Biochemist: The target is peptidyl-tRNA hydrolase: MLDTGSLTSMAIGAGIGLIIGWITRSRLYRNVGNVSAFRTATGSSDGFFKGPKEEHKLVLVVRNDLKMSKGKIAAQCSHAAVACVAQMQISDPETLKRWLDLGQAKVVVKINDEESMLAVEKKARSLGLNTKIIRDAGRTQVAPSTRTVLGVGPAPVSVLDEVTGHLKLM

The starting binder is a nanobody, numbered sequentially along its chain: QVQLVETGGGLVQPGGSLRLSCTASGFSSKLGLQTWYRQAPGKQRELVAVIRGYSGSTNYTDSVRGRFTISRDNTKNMVYLQMNSLKPEDTAVYYCNVGETDSWGQGTQVTVSS

Co-folded model of the target and the binder:
Amino acid sequence: MLDTGSLTSMAIGAGIGLIIGWITRSRLYRNVGNVSAFRTATGSSDGFFKGPKEEHKLVLVVRNDLKMSKGKIAAQCSHAAVACVAQMQISDPETLKRWLDLGQAKVVVKINDEESMLAVEKKARSLGLNTKIIRDAGRTQVAPSTRTVLGVGPAPVSVLDEVTGHLKLM
Amino acid sequence: QVQLVETGGGLVQPGGSLRLSCTASGFSSKLGLQTWYRQAPGKQRELVAVIRGYSGSTNYTDSVRGRFTISRDNTKNMVYLQMNSLKPEDTAVYYCNVGETDSWGQGTQVTVSS
Repeated sequence: MLDTGSLTSMAIGAGIGLIIGWITRSRLYRNVGNVSAFRTATGSSDGFFKGPKEEHKLVLVVRNDLKMSKGKIAAQCSHAAVACVAQMQISDPETLKRWLDLGQAKVVVKINDEESMLAVEKKARSLGLNTKIIRDAGRTQVAPSTRTVLGVGPAPVSVLDEVTGHLKLM
Repeated sequence: QVQLVETGGGLVQPGGSLRLSCTASGFSSKLGLQTWYRQAPGKQRELVAVIRGYSGSTNYTDSVRGRFTISRDNTKNMVYLQMNSLKPEDTAVYYCNVGETDSWGQGTQVTVSS
């Protein structure tokens, strides 16, 4: 199975991932026939969340220090976007649907080292945001398993800005 | 530094109810992820329930869905786990966590037995 030293970090990530899987299996049955459940949830205005019209985005955080070509960056960002969508279908399909309906806005920002990228991911996870780090397969420009792009979200802009608002655009 | 205190555990008969409470100091919680875990003797700690600060959305492990409800009171900085229709399989030490910190409280024992 997993070794002991990796278990805490993987248990935190795997725990969120397991909750993500449980949500989608149950909610897929409900969501297939369940437009009224969505409307009921969006009709609640208790103040936990800005209304359903708040701007949503997916933030793609690129390792600028790796000097990847434009084509490589585009491919790695595409992997991150697809992976984030797949995870969000499981973990929070209502937020995913809202982002999709609002136009799937994506923002690409840069970061200059792995330690900073991991700190951003940790902060995002502490807020319950979906994250995915893309590791390169090692085909050309970077070493195998290099962390190249971090996807964060999709989610409301206000919570994303807490985590990535200090990063510059690519 | 986050400090976590769980309360509300006890001995209860099958079918009974308990409400667990969690206080977290040193954490600003309006946007944070808040979770309950449990650990049965001889088993690994498992996730039970989550609530997201930014959306209020919740989720549960399948074995407790429909029986347990996670909630929070931001004015008191409290997280709750309402446990209904308790079963012997729910016997465990229950822990809360905020923001996926490495800090853990002492937990609160829940024992469900006839």

All structures and outcomes here are computed predictions, untested by experiment.

Would you keep or drop a design with L to A at position 33, in the binder's CDR1?

Structural biologist: Drop it; predicted binding suffers greatly. L33 makes a backbone-to-backbone hydrogen bond with target S126 and rests against target G128. With alanine, no reliable binding pose emerges, so the larger side chain may help hold that backbone in place.

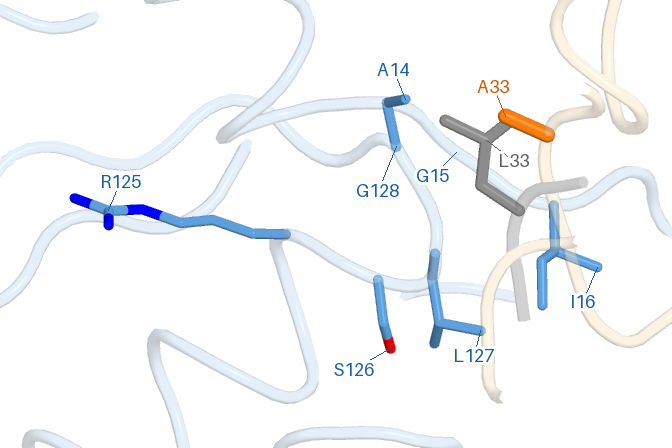
L to A at position 33 near target S126 and G128, with the old side chain gray, the new one orange and target residues blue. The close-ups each come from a single predicted structure, whose polar contacts are dashed; some don't hold up in repeat predictions, and the text doesn't count them.

Biochemist: Does G to F at position 56 in CDR2, with T to N at position 101 in CDR3, weaken the interaction?

Structural biologist: No, the modelled interaction tightens. G56 has no stable contact, whereas F56 lies against target A41, and a shift in pose brings binder L31 onto target F48. Position 101 has no lasting contact either way. Added nonpolar contact may explain the gain, though neither substitution is tried alone. This becomes the template, the design that further substitutions build on.

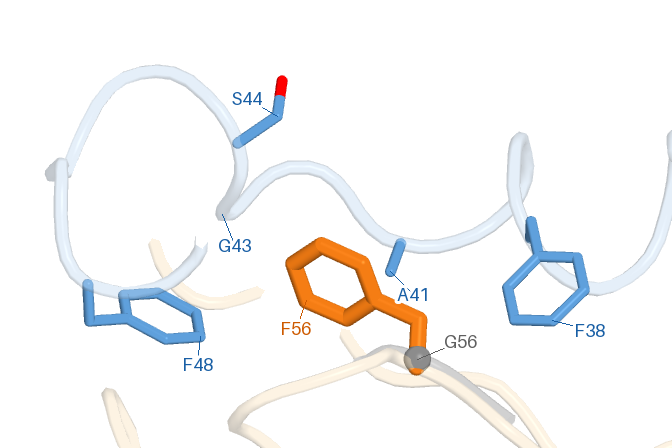
G to F at position 56 near target A41 and F48, with the old binder overlaid on the new pose.

Biochemist: Is N to T at position 59 in CDR2, with E to L at position 100 in CDR3, an upgrade over the template?

Structural biologist: No, it's a predicted downgrade. N59 hydrogen-bonds to the backbone of target S91, which threonine only grazes. L100 lies against target R125 and S126 but gives up glutamate's salt bridge to R125. The pose shifts, and binder L31 leaves target F48. Either lost polar contact could matter.

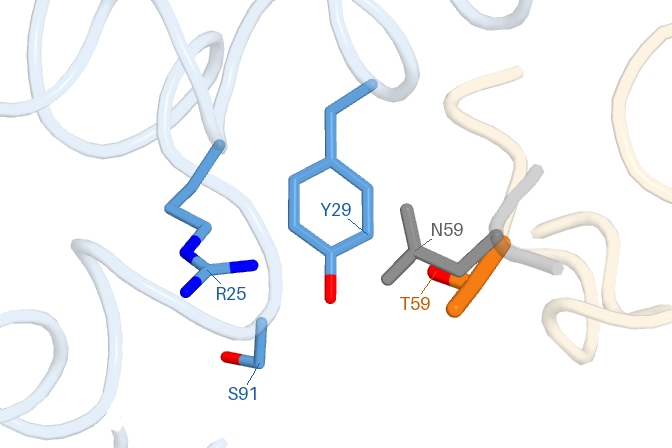
N to T at position 59, with target R25, Y29 and S91.

Biochemist: Is S to V at position 57, in CDR2, beneficial, detrimental or neutral?

Structural biologist: Strongly detrimental in the prediction, with no dependable pose. Serine only brushes target D92, so its contacts explain little. A branched, nonpolar side chain may sit poorly beside that carboxylate.

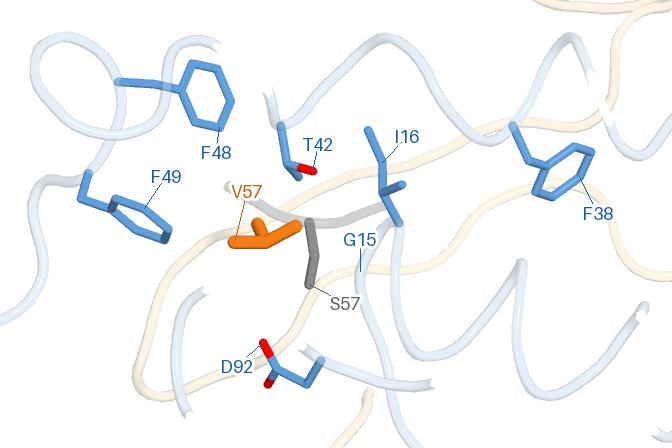
S to V at position 57, with target F48, F49 and D92.

Biochemist: Would you keep L to S at position 33 together with Y to F at position 54, in CDR2?

Structural biologist: Drop them; expected binding suffers badly, and the binder's placement becomes uncertain. In the template, L33 meets target S126 and G128, while Y54 nestles among target F48, G128, L129, P156 and V159. Shrinking position 33 could suffice, given the alanine result, but the lost tyrosine hydroxyl may contribute.

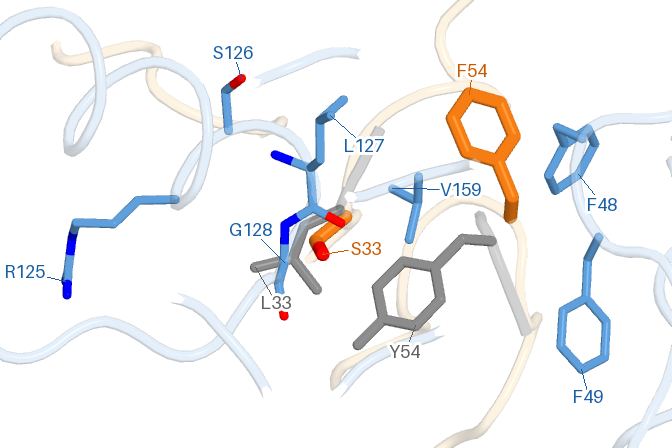
L to S at position 33 and Y to F at position 54, overlaid on the earlier pose near target S126, G128 and V159.

Biochemist: Does S to R at position 55, in CDR2, weaken the interaction?

Structural biologist: Yes, it sharply weakens the predicted interaction. Serine makes only glancing contact with target F49, and arginine leaves no trustworthy pose. A long, charged side chain may not fit here, though the contacts don't establish that.

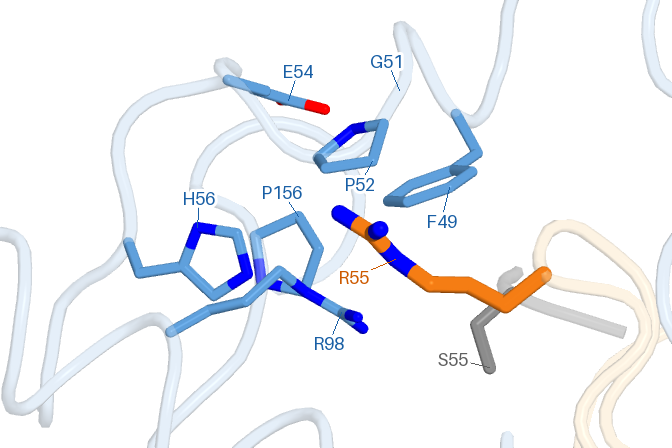
S to R at position 55, overlaid on the earlier pose near target F49 and R98.

Biochemist: Is Y to F at position 54, with T to F at position 58, also in CDR2, an upgrade?

Structural biologist: No, it's a large computed downgrade, without a convincing pose. Y54 occupies a mostly nonpolar target patch, while T58 hardly reaches target A37. Removing the hydroxyl at 54 or adding bulk at 58 could each be responsible.

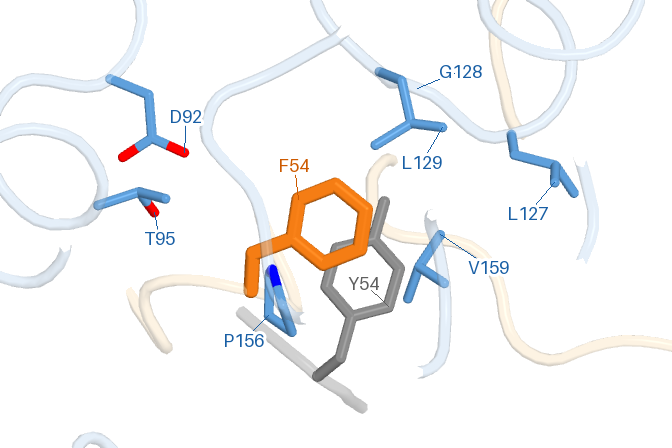
Y to F at position 54, with target L129, P156 and V159.

Biochemist: How would you label G to Y at position 32, in CDR1, with T to I at position 58?

Structural biologist: Detrimental, by prediction. G32 skims target S126 and L127, whereas tyrosine contacts target L127, V159 and E162 and hydrogen-bonds to E162. Position 58 trades a faint contact with target A37 for one with E94. In the shifted pose, binder K30, S55 and R72 gain contacts with target E162, T95 and F48, respectively. However, binder L33 and R52 lose their hydrogen bonds to the target backbone at S126 and G128, which may outweigh those gains.

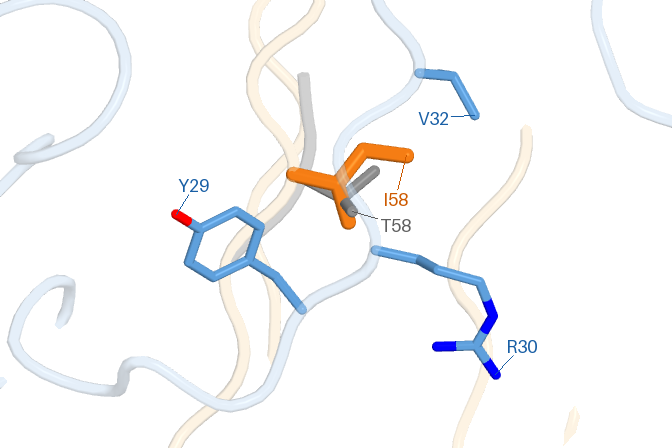
T to I at position 58 near target Y29, R30 and V32, with the old binder overlaid on the new pose.

Biochemist: Would you keep or drop G to F at position 32 alone?

Structural biologist: Keep it; predicted binding improves. Phenylalanine settles against the target helix at S126 and L127, which glycine scarcely reaches. The ring probably fills unused space, compensating for a shift that takes binder Y54 off target G128. This is the new template.

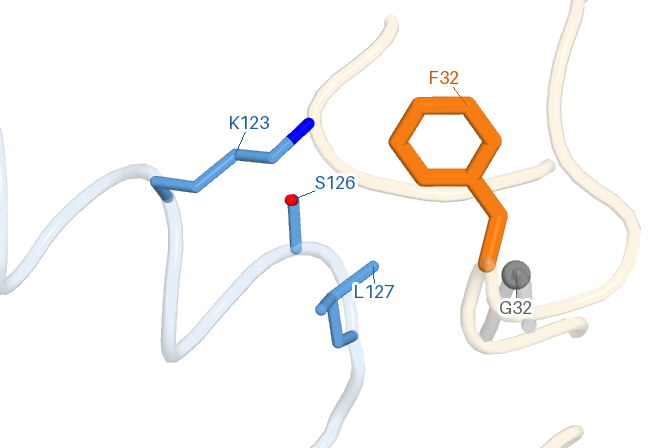
G to F at position 32 near target S126 and L127, with the old binder overlaid on the new pose.

Biochemist: Does Y to D at position 54 weaken the interaction?

Structural biologist: Yes, the modelled interaction weakens greatly, and no reliable pose remains. Tyrosine covers target L129, P156 and V159. Aspartate removes the ring and offers a charge that is probably costly to bury against these nonpolar residues.

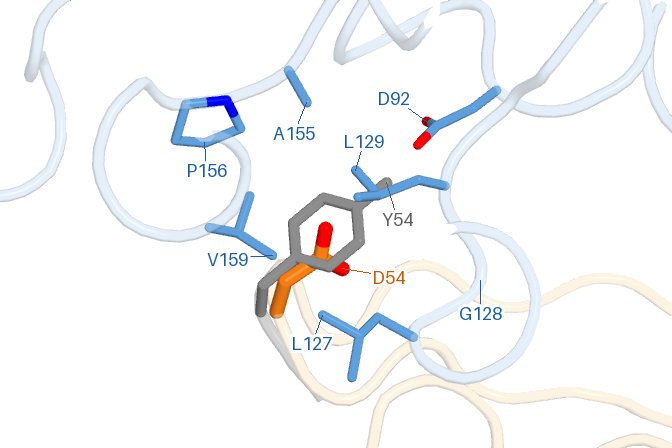
Y to D at position 54, overlaid on the earlier pose near target L129, P156 and V159.

Biochemist: Is L to R at position 31, with Q to L at position 34, both in CDR1, an upgrade?

Structural biologist: Yes, it's a predicted upgrade. L31 simply leans on target E162, whereas arginine forms a salt bridge with it as the pose adjusts. Position 34 has no consistent contact before or after. Charge pairing is a plausible cause, although L34 could act indirectly. Both substitutions join the template.

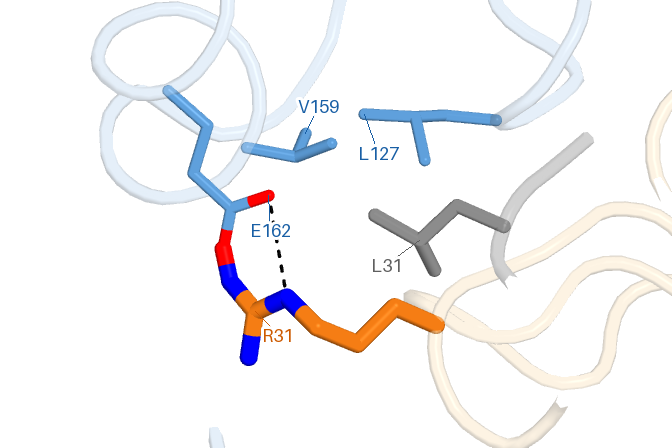
L to R at position 31, with target L127, V159 and E162.

Biochemist: Which label fits R to T at position 31 with S to M at position 55?

Structural biologist: Detrimental, by a wide predicted margin. The salt bridge to target E162 disappears, and threonine only brushes target L127. Position 55 goes from no stable contact to grazing target R98. The binder adopts a different pose, perhaps because it loses that charged anchor, though methionine may contribute.

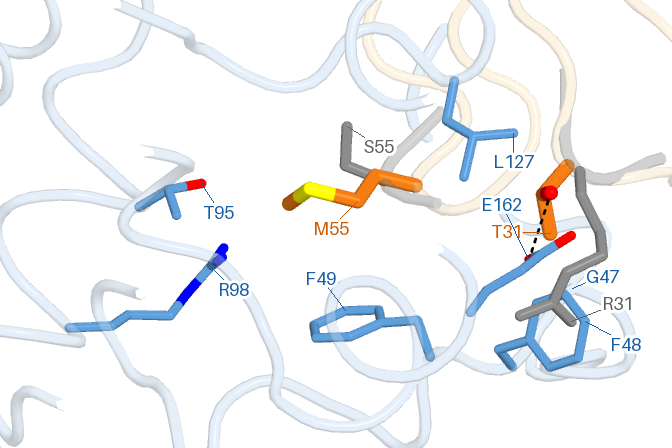
R to T at position 31 and S to M at position 55 near target R98, L127 and E162, with the old binder overlaid on the new pose.

Biochemist: Would you keep R to Q at position 31 with Y to L at position 54?

Structural biologist: Drop them; computed binding suffers severely, with no credible pose. Glutamine lacks the charge to pair with target E162, and leucine, although nonpolar, may not cover target L129, P156 and V159 as the ring does. Their effects can't be separated here.

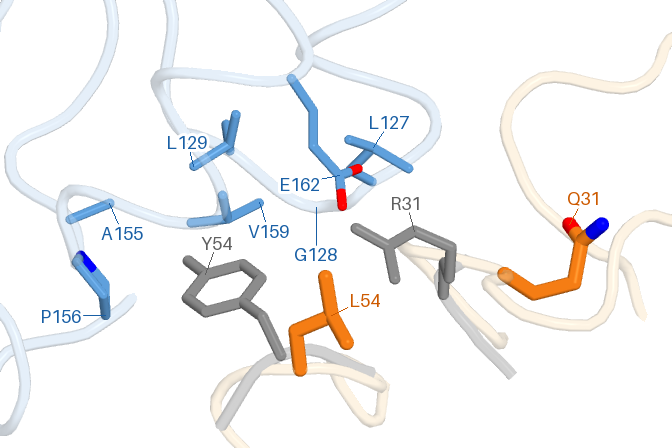
R to Q at position 31 and Y to L at position 54, overlaid on the earlier pose near target P156 and E162.

Biochemist: Does R to K at position 52, in CDR2, with Y to Q at position 54, weaken the interaction?

Structural biologist: Yes, it's expected to weaken greatly, and the pose is unresolved. R52 hydrogen-bonds to the target backbone at S91 and G128 and forms a salt bridge with target D92. Lysine keeps the charge but probably can't span those partners like arginine's broad guanidinium group. Meanwhile, glutamine removes the ring from the nonpolar patch, so either substitution could be responsible.

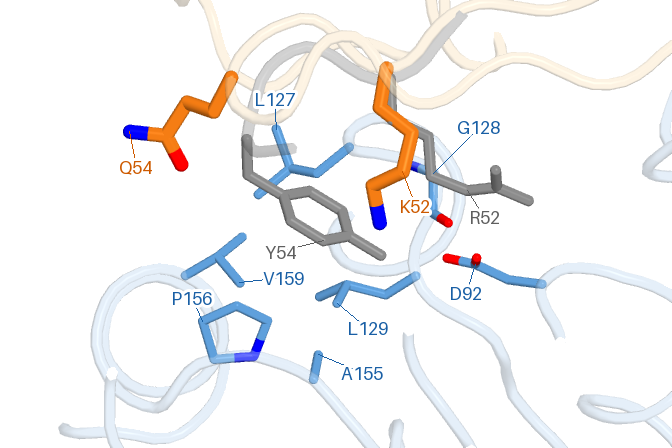
R to K at position 52 and Y to Q at position 54, overlaid on the earlier pose near target D92, G128 and P156.

Biochemist: Is E to R at position 100 an upgrade?

Structural biologist: No, it's a sideways move in predicted binding, so the template stays. Glutamate's salt bridge with target R125 gives way to neighbouring positive charges. Yet in the shifted pose, arginine still lies against R125 and hydrogen-bonds to its backbone, which may offset the repulsion.

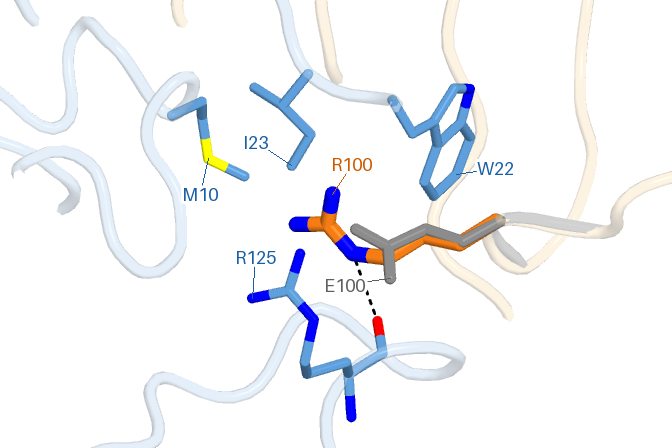
E to R at position 100 near target R125, with the old binder overlaid on the new pose.

Biochemist: Is N to F at position 59 beneficial, detrimental or neutral?

Structural biologist: Detrimental, as modelled. Asparagine rests on target I19 and hydrogen-bonds to the backbone of target S91. Phenylalanine only skims target I90 and S91, in a different pose. Its ring cannot supply that hydrogen bond, which plausibly explains the decline.

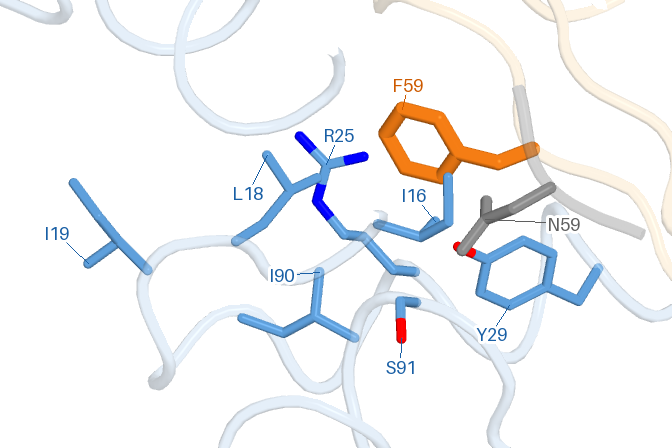
N to F at position 59, with target I19, I90 and S91.

Biochemist: Would you keep or drop R to H at position 31?

Structural biologist: Drop it; predicted binding suffers. Histidine, usually uncharged, contacts target V159 and E162, replacing the salt bridge with a hydrogen bond. As the pose shifts, binder S29, Y54 and E100 gain contacts with target E162, G128 and S126, respectively, but binder R52 loses target S91 and D92. The gains apparently don't cover what the two arginines provide.

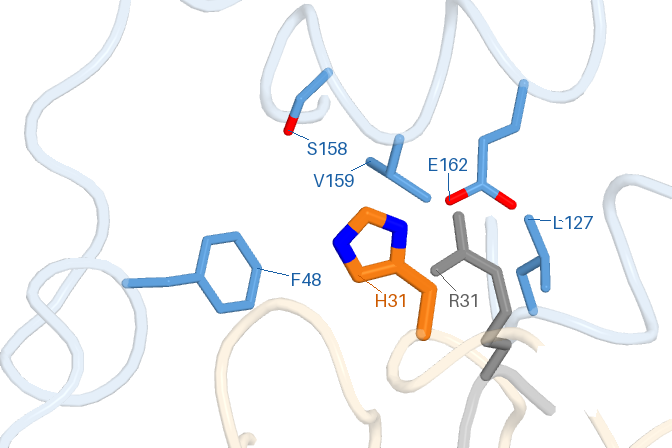
R to H at position 31, with target V159 and E162.

Biochemist: Does R to Y at position 31, with E to Y at position 100, weaken the interaction?

Structural biologist: Yes, the computed interaction weakens. Y31 spreads over target L127, S158, V159 and E162, hydrogen-bonding to S158, and Y100 stays against target R125, but both salt bridges go. The shifted pose gives binder S29 and Y54 hydrogen bonds to target E162 and G128, while binder R52 again loses target S91 and D92. Broader contact at 31 seems a poor exchange, though position 100 may contribute.

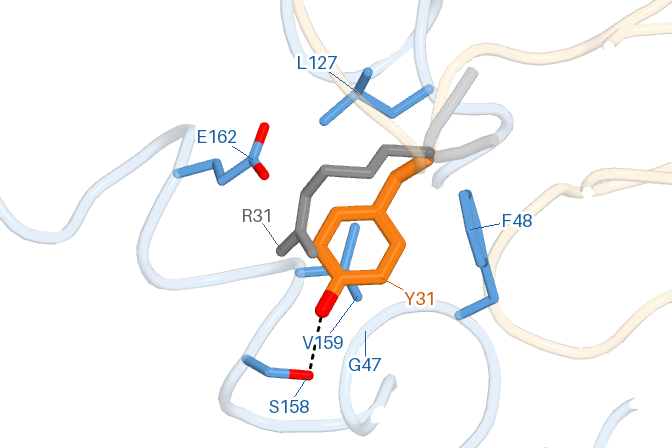
R to Y at position 31 near target S158 and E162, with the old binder overlaid on the new pose.

Biochemist: Which design is best overall?

Structural biologist: The one carrying R31, F32, L34, F56 and N101, predicted to bind far better than the start, with a confidently modelled interface: QVQLVETGGGLVQPGGSLRLSCTASGFSSKRFLLTWYRQAPGKQRELVAVIRGYSFSTNYTDSVRGRFTISRDNTKNMVYLQMNSLKPEDTAVYYCNVGENDSWGQGTQVTVSS

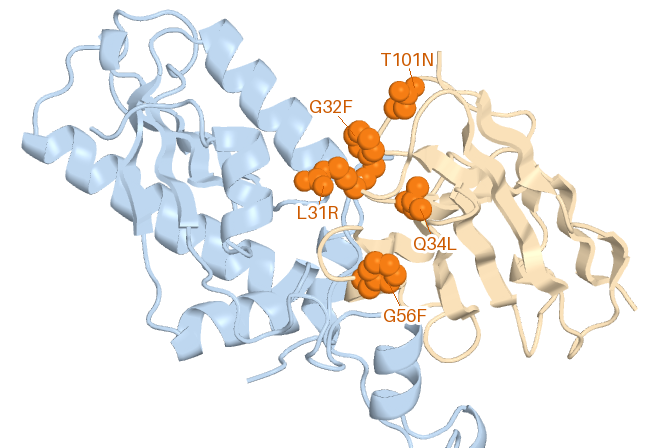
The whole final complex, with the target pale blue, the binder pale orange and side chains that differ from the start as orange spheres.

Biochemist: What does this target want from a binder?

Structural biologist: In CDR1, the predictions favor arginine at 31 for target E162, phenylalanine at 32 against target S126 and L127, and leucine at 33, whose backbone pairs with target S126. In CDR2, they favor arginine at 52 spanning target S91, D92 and G128, and tyrosine at 54 on target L129, P156 and V159. Small polar residues suit 57 and 59, where serine hydrogen-bonds to target D92 and asparagine to target S91.

Binder framework residue L47 rests on target I19, and binder E100 pairs with target R125, although arginine serves about as well at 100. Binder L34, F56 and N101 arrive in paired substitutions and lack steady final contacts, so their individual value is uncertain.

The predictions argue against shrinking 33, putting aspartate at 54, arginine at 55, valine at 57 or phenylalanine at 59, and removing the charge at 31. They also disfavor gaining contacts at the expense of binder R52's hydrogen bonds to the target backbone.